# Nanobody mutations against a cyanobacterial cyclic nucleotide-binding protein

The target is a cyclic nucleotide-binding protein from Cyanobacteriota: MLGPIQAIELLMTTPNHQTYSAGDKIFEIGSVGEVMYGVIEGAVDLWVEGQVVETISAGDVFGEGALVQNSHLRASTAVAKTDCRLALVDETHFKFLVQETPLFALEVIRSLSTRLRALKAA

The starting nanobody, numbered sequentially like the target: QVQLVESGGGLVQAGGSLRLSCAASGRTFSIIIMGWFRQAPGKEREFVAAIGWNSGRTYYADSVKGRFTISRDNAKNTVYLQMNSLKPEDTAVYYCAAVELRLSLGLAPLIYYWGQGTQVTVSS

In silico complex, binder last:
């Protein structure tokens, strides 16, 4: 039920971003998510069971699982490692970006592939 | 680093036509969409029409569909809004907008550019 006109209206009228201070919780494991995030400035730690499992730096994304997995559940707790500024991307904006610039989807895939390979090498 | 310059606004009688132009200059390589918004006095800025920079796919608000046509001239880095069958409720300041996505700086940051606006007044 994606409406390209609504996606364009949201995308072109209001920049979706949020600032966080170091230590702020962005979302909690097990909660329902409606957006993924891009890191514009700063860094974010992803926590599982009391351990940092990934640190996401400026130029990269996280939280995409809430958009692509059927459960829409967060698989980690995200905490601002530094003061940070994050772009928020909901399903409508994500689909619009894939439609208008397919290279966006390839960059998300590249990011995930790189992180998966790093985990396998550890 | 993208500049947008609008032209073509003015006063027109109901039922008439106008063509708006928006010339983009600067680093346009990362622009993904260009379009038009409008703002009537006392109202919020609202979407009118957009065109995918590379795809050529067009998008229209329901209120203008069938009456307005957006097009582009890639050689001139210019988008046009042909407005036909104008109504008094089309009276507004029309703003050109462009959205940039820089994949090299990250996957999600969107950068917005706005023109200065051009007044369109439709008399009854």
């Amino acid at each position: 039920m994606l409406g390209p006109i609504q996606a364009i209206e949201l995308l072109m009228t209001t920049p979706n971003h949020q600032t966080y201070s170091a230590g702020d919780k962005i979302f909690e494991i097990g909660s329902v998510g409606e957006v993924m995030y891009g890191v514009i400035e700063g860094a974010v730690d992803l926590w599982v069971e009391g351990q940092v499992v990934e640190t996401i730096s400026a130029g990269d994304v996280f939280g995409e699982g809430a958009l692509v997995q059927n459960s829409h559940l967060r698989a980690s707790t995200a905490v601002a490692k530094t003061d940070c500024r994050l772009a928020l991307v909901d399903e409508t904006h994500f689909k619009f970006l894939v439609q208008e610039t397919p290279l966006f989807a390839l960059e998300v895939i590249r990011s995930l592939s790189t992180r998966l390979r790093a985990l396998k090498a550890a | 680093q993208v500049q947008l310059v609008e032209s073509g606004g003015g006063l027109v009688q109901a039922g008439g036509s106008l063509r708006l132009s928006c010339a983009a200059s600067g680093r346009t390589f990362s622009i993904i969409i260009m379009g038009w918004f409008r703002q009537a006095p006392g109202k919020e800025r609202e979407f009118v029409a957009a065109i995918g920079w590379n795809s050529g796919r067009t998008y229209y608000a329901d209120s203008v569909k069938g009456r307005f046509t957006i097009s582009r001239d890639n050689a001139k880095n210019t988008v046009y809004l042909q407005m036909n069958s104008l109504k008094p409720e089309d009276t507004a300041v029309y703003y050109c907008a462009a959205v940039e996505l820089r994949l090299s700086l990250g996957l999600a940051p969107l950068i917005y550019y706005w023109g200065q606006g051009t007044q369109v007044t439709v008399s009854s």

All structures and effects below are computed predictions, untested by experiment.

## p.Ile32Glu/p.Ile33Val/p.Gly35Ser/p.Leu105Gln

These mutations alter CDR1 and CDR3 of the starting template, which has no reliable placement and thus no assignable contacts. What's the call: keep, cut, or indifferent?

Cut; predicted binding worsens. The variant also lacks a reliable placement, so contacts offer no explanation.

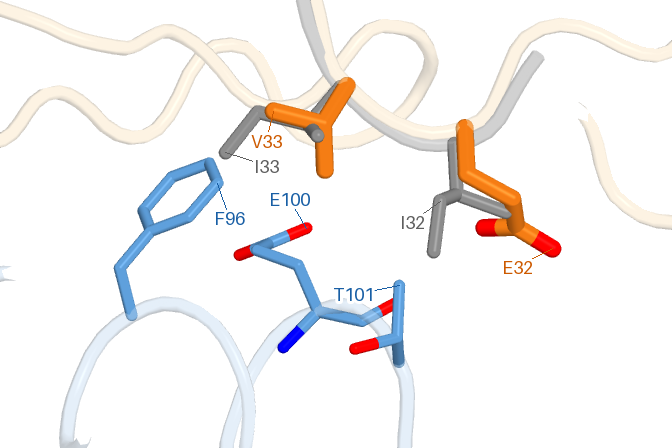
Binder p.Ile32Glu/p.Ile33Val near target Phe96, Glu100 and Thr101, with old side chains gray (superimposed on the new pose), new ones orange and target residues blue. Throughout, dashed lines are the polar contacts of just the one model drawn; the text goes by what most predictions agree on, which may be fewer bonds.

## p.Tyr59Val/p.Leu105Tyr

Neither Tyr59 in CDR2 nor Leu105 in CDR3 has known partners. Does moving an aromatic ring between these loops improve binding, or is it a liability?

It's a predicted liability. The docking remains uncertain, as does the cause.

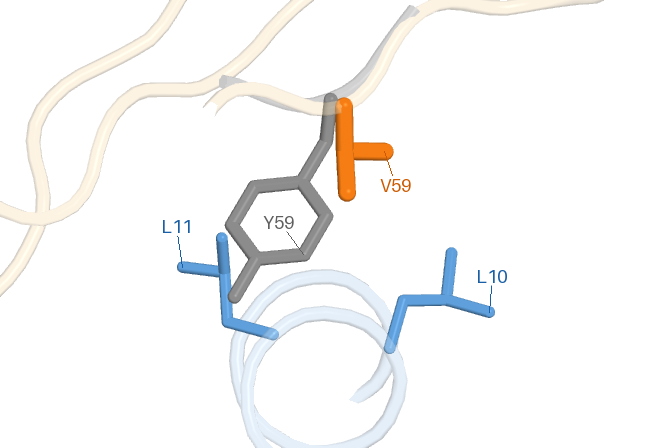
Binder p.Tyr59Val near target Leu10 and Leu11, old binder superimposed.

## p.Ser55Asp/p.Leu110Ser

CDR2 gains a charge and CDR3 loses a hydrophobic side chain, both at positions without established contacts. Would this variant outcompete the template?

No, it is expected to lose, again with no dependable structure to say why.

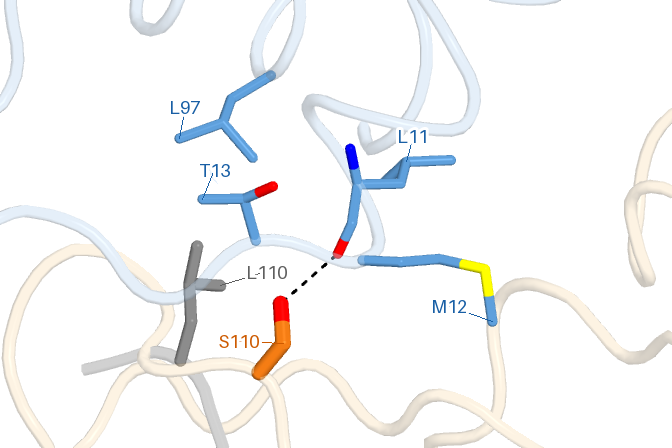
Binder p.Leu110Ser near target Leu11, Met12 and Leu97.

## p.Arg57Tyr/p.Gly106Tyr/p.Pro109Phe/p.Tyr112Ile

Three rings arrive and one leaves across CDR2 and CDR3, whose partners are still unknown. Keep, cut, or indifferent?

Cut; modelled binding weakens. The added bulk yields no settled binding mode.

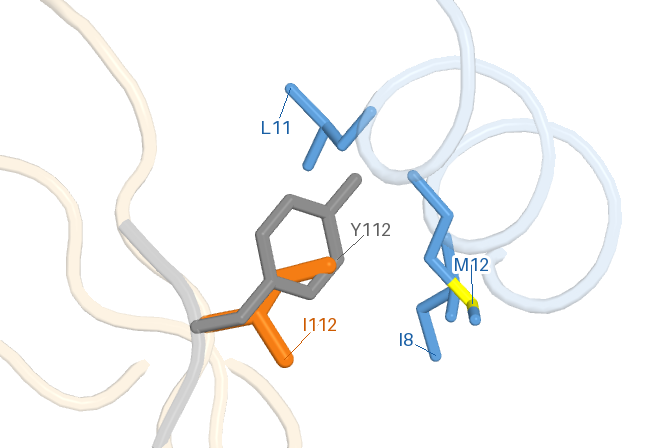
Binder p.Tyr112Ile near target Ile8, Leu11 and Met12, old binder superimposed.

## p.Asn54Ile/p.Tyr112Asn

CDR2 position 54 turns hydrophobic and CDR3 position 112 becomes smaller, neither having defined contacts. Improvement or liability?

Predicted binding improves, making this the template. A credible interface appears: Asn112 hydrogen-bonds to the target's Leu11 backbone and rests against its Met12, while Ile54 only grazes target Glu100 and Thr101. A compact polar residue may suit this helix end, though either mutation could be responsible.

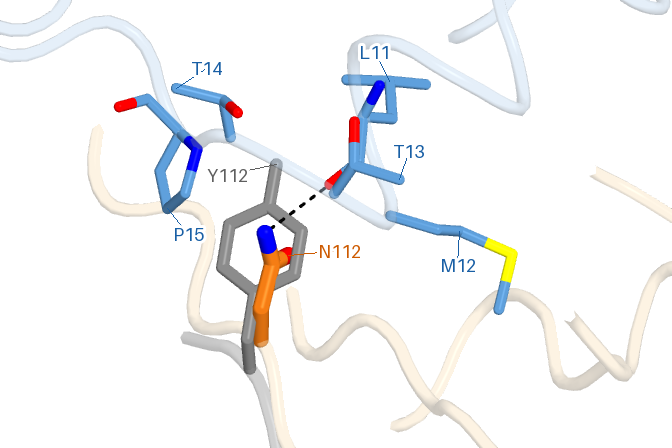
Binder p.Tyr112Asn beside target Leu11 and Met12.

## p.Tyr59His/p.Leu107Ile

Binder Tyr59 covers target Pro4, Ile8, Phe96 and Glu100, hydrogen-bonding to Gln99 and Glu100. Binder Leu107 touches target Val61, Glu107 and Val108 and pairs backbones with Gly59. Would the variant beat the template?

No, it would plausibly lose, and its placement becomes unreliable. Histidine lacks tyrosine's reach and isoleucine branches nearer the backbone, so either could disturb a well-connected site.

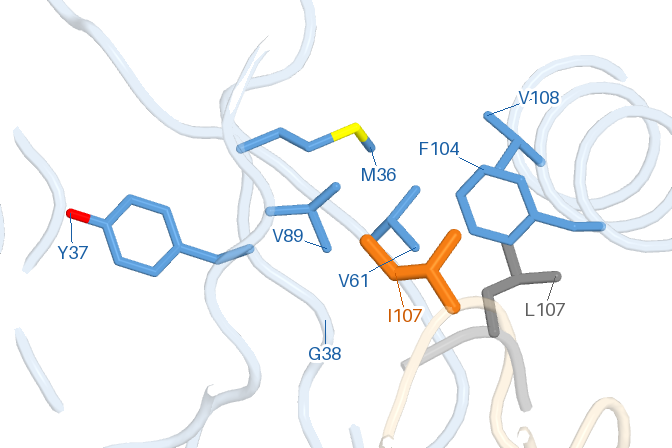
Binder p.Leu107Ile near target Val61, Phe104 and Val108.

## p.Val99Ile/p.Ser104Gly

In CDR3, Val99 lies against target Leu11 and Met12, while Ser104 has no lasting partner. What's the call?

Keep; predicted binding improves, and the template advances. Ile99 retains both partners, and Gly104's backbone hydrogen-bonds to target Glu107. Binder Ile33, Ala97 and Leu107 pick up target Glu100, Met12 and Met36, respectively. Fuller hydrophobic packing or a more pliable loop could explain the gain.

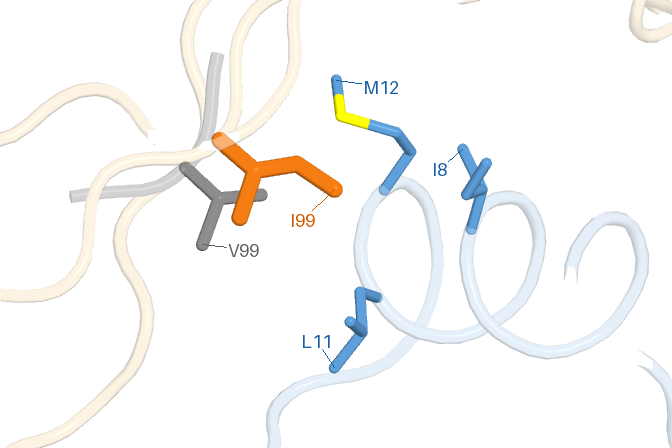
Binder p.Val99Ile beside target Ile8, Leu11 and Met12.

## p.Ala98Tyr/p.Asn112Leu

In CDR3, Ala98 brushes target Met12, and Asn112 touches it while hydrogen-bonding to the Leu11 and Met12 backbones. Do these replacements help or hurt?

They are a large predicted liability, leaving no trustworthy pose. Tyrosine may crowd the loop's base, and leucine's side chain cannot hydrogen-bond; their effects are inseparable here.

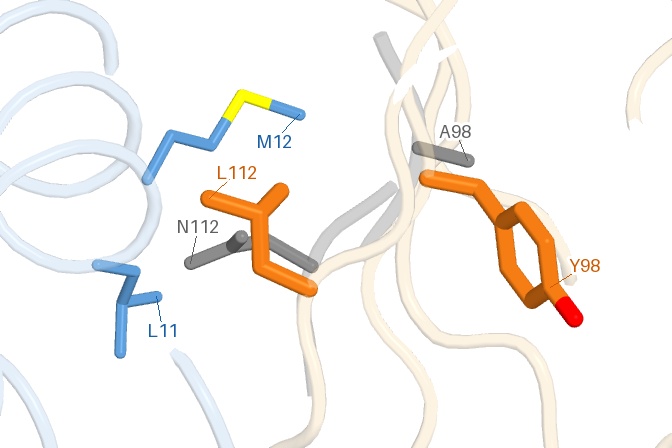
Binder p.Ala98Tyr/p.Asn112Leu near target Leu11 and Met12.

## p.Ile33Leu/p.Ser55Thr/p.Pro109Leu/p.Leu110Ile

Binder Ile33 touches target Phe96 and Glu100, and binder Ser55 hydrogen-bonds to that glutamate. In CDR3, Pro109 meets target Ile40, while Leu110 contacts target Leu11, Asn16 and Leu97, its backbone bonding to Asn16. Would this variant outcompete the template?

Yes, plausibly, and it becomes the template. Leu33 touches target Ile8 and Phe96, and Thr55 adds packing to the Glu100 bond. Leu109 and Ile110 keep their neighbors, minus the Asn16 bond. Binder Leu107 exchanges target Met36, Tyr37 and Gly38 for Glu107. A snugger fit seems likely, with no single mutation isolated.

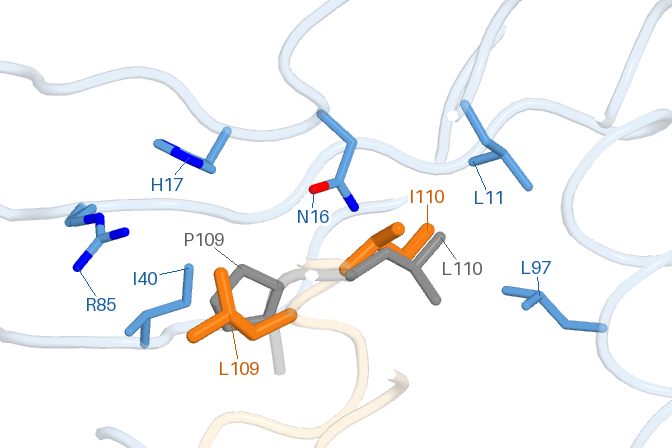
Binder p.Pro109Leu/p.Leu110Ile near target Leu11, Asn16, Ile40 and Leu97.

## p.Ala97Ile/p.Ala108Phe

In CDR3, Ala97 touches target Met12, and Ala108 skims target Asn16, Ala87, Val89 and Phe104. Keep, cut, or indifferent?

Keep; computed binding improves, giving a new template. Ile97 stays on Met12, while Phe108 settles among target Gly38, Val61, Ala87, Phe104 and Val108. The ring probably fills a hydrophobic hollow, though Ile97 may contribute. Binder Tyr59 gains target Ile5, while binder Phe37, Leu107 and Ile110 each lose contact with a partner.

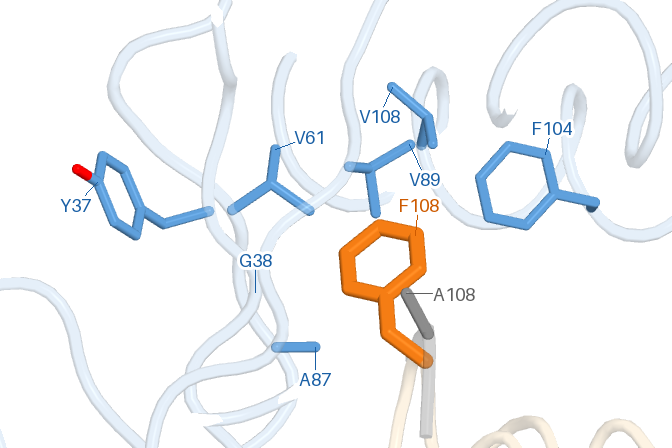
Binder p.Ala108Phe among target Gly38, Val61, Ala87, Phe104 and Val108.

## p.Gly52Ser/p.Leu103Phe

CDR2's Gly52 grazes target Glu100, and CDR3's Leu103 leans on target Leu103, Phe104 and Glu107. Does enlarging both improve binding, or is it a liability?

It's a predicted liability. Ser52 hydrogen-bonds to Glu100, and Phe103 trades target Leu103 for Val61 and Val108. However, binder Tyr59 loses target Ile8 and binder Ile110 loses target Asn16, suggesting the additions unsettle existing packing.

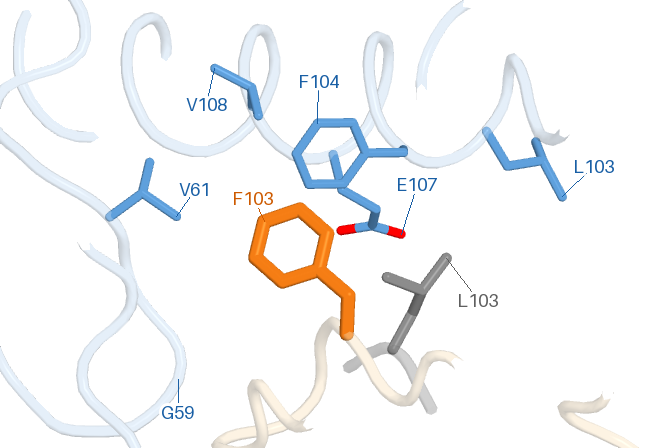
Binder p.Leu103Phe near target Val61, Phe104, Glu107 and Val108.

## p.Ile110Leu/p.Asn112Tyr

Binder Ile110 contacts target Leu11 and Asn16; binder Asn112 bonds to that leucine's backbone and touches target Met12. Would restoring both starting residues beat the template?

No, it is predicted to lose by a wide margin. Tyr112 retains the bond and lies against Leu11 and Met12, but Leu110 nearly lets go of its partners, and binder Leu103 loses target Phe104. The bulky ring may displace CDR3.

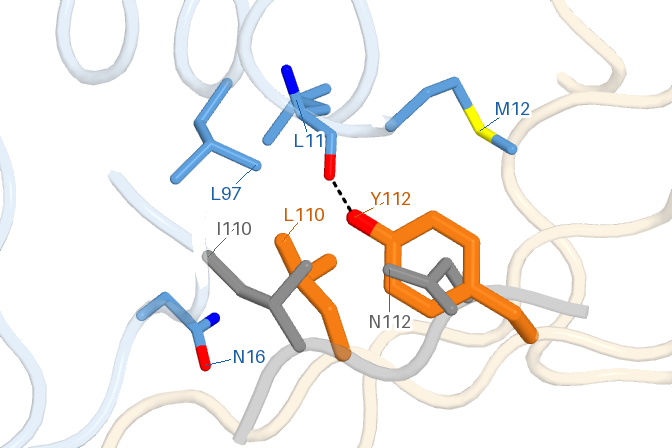
Binder p.Ile110Leu/p.Asn112Tyr near target Leu11, Met12 and Asn16.

## p.Arg57Gly/p.Ile110His

CDR2's Arg57 rests on target Gln99, and CDR3's Ile110 on target Leu11 and Asn16. What's the call?

Cut; predicted binding falls sharply, and the docking becomes uncertain. Polar histidine may suit the surface around Leu11 poorly, or glycine may loosen CDR2.

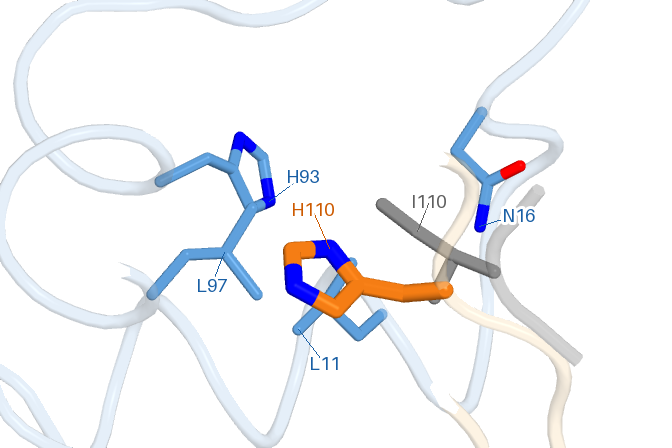
Binder p.Ile110His, superimposed on the template's pose, near target Leu11, Asn16 and Leu97.

## p.Leu105Tyr/p.Leu107Phe

In CDR3, Leu105 has no persistent contact, while Leu107 touches target Gly59 and Glu107. Are two aromatic replacements an improvement or a liability?

Neither; the prediction is neutral and the template stays. Tyr105 reaches target Arg110, and Phe107 shifts to target Ile40. The new contacts may merely offset the lost ones.

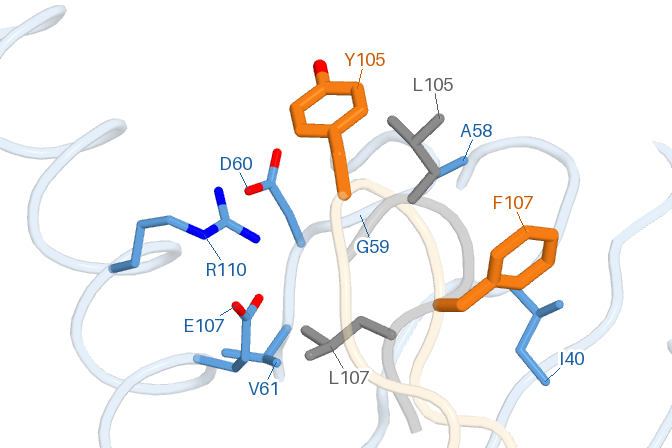
Binder p.Leu105Tyr/p.Leu107Phe near target Ile40, Gly59, Glu107 and Arg110.

## p.Arg57Asp/p.Gly104Asn

Binder Arg57 lies on target Gln99, and binder Gly104 now only brushes target Gly59 and Glu107. Would this variant outcompete the template?

Plausibly not; they look evenly matched, so the template remains. Asp57 hydrogen-bonds to Gln99 but approaches the like-charged Glu100, perhaps cancelling the benefit. Asn104 finds no steady partner, though binder Gly106 pairs backbones with target Gly59. Neither the arginine nor the glycine at 104 appears essential.

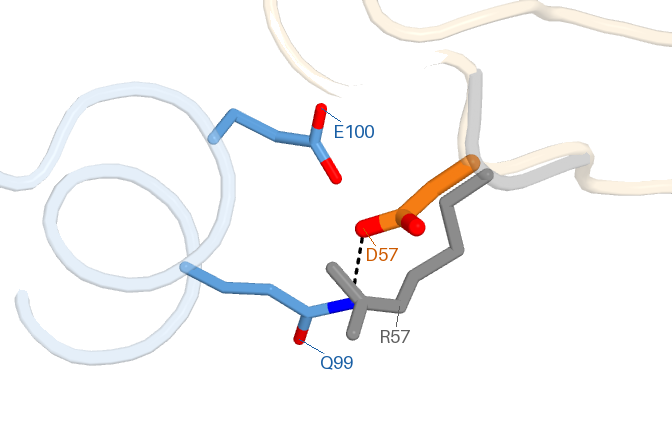
Binder p.Arg57Asp beside target Gln99 and Glu100.

## p.Leu33Ile/p.Ile110Leu

CDR1's Leu33 touches target Ile8 and Phe96, and CDR3's Ile110 touches target Leu11 and Asn16. Keep, cut, or indifferent?

Indifferent; predicted binding is flat and the template stands. Ile33 meets target Phe96 and Glu100, Leu110 meets target Asn16 and Leu97, and binder Ile99 picks up target Ile8. Either isomer seems acceptable, pointing toward Tyr112 as the cause of the earlier p.Ile110Leu/p.Asn112Tyr loss.

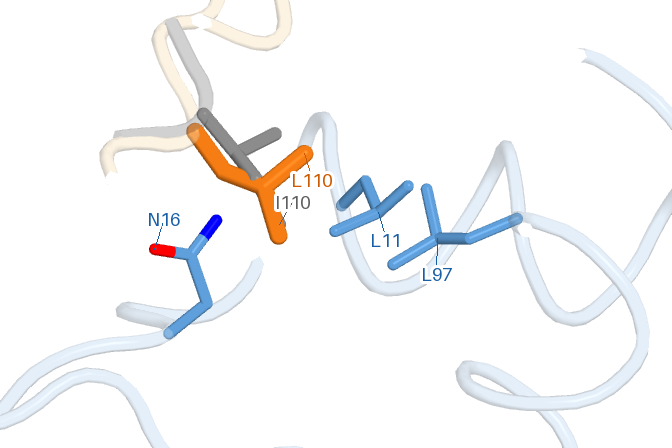
Binder p.Ile110Leu near target Leu11, Asn16 and Leu97.

## What does this target want from a binder?

The best design is the template reached with p.Ala97Ile/p.Ala108Phe: QVQLVESGGGLVQAGGSLRLSCAASGRTFSIILMGWFRQAPGKEREFVAAIGWITGRTYYADSVKGRFTISRDNAKNTVYLQMNSLKPEDTAVYYCIAIELRLGLGLFLIINYWGQGTQVTVSS

It carries p.Ile33Leu/p.Asn54Ile/p.Ser55Thr/p.Ala97Ile/p.Val99Ile/p.Ser104Gly/p.Ala108Phe/p.Pro109Leu/p.Leu110Ile/p.Tyr112Asn. Its predicted binding is far better than the start's, with moderate confidence in the interface.

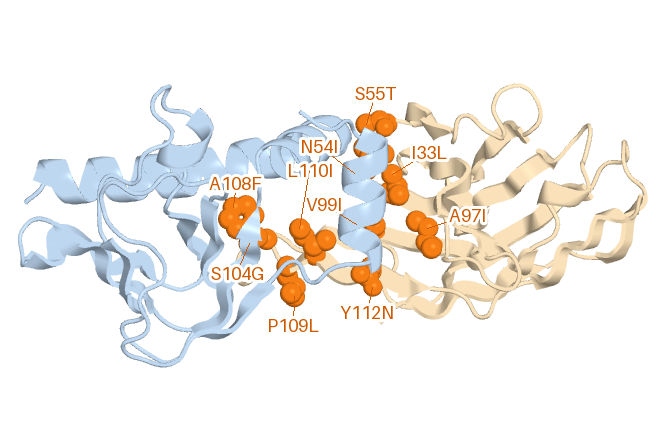
The final complex, target pale blue and binder pale orange, with side chains that differ from the start as orange spheres.

The predictions favor hydrophobic cover for the target helix bearing Ile5, Ile8, Leu11 and Met12. The binder supplies aliphatic side chains at 33, 97, 99 and 110, supported by framework Phe37, Phe47 and Trp114. Its Phe108 occupies the hollow by target Val61, Ala87, Phe104 and Val108, with binder leucines 101, 103 and 107 nearby.

The favored polar anchors are binder Asn112 and Trp114 at the target's Leu11 and Met12 backbones, binder Thr55 at target Glu100, and binder Tyr59, which combines broad packing with bonds to target Gln99 and Glu100.

Because mutations always came in groups, the cautions are provisional. The predictions argue against replacing binder Tyr59, putting polar residues at 110, using larger or hydrophobic residues at 112, and adding bulk at 52, 98 or 103.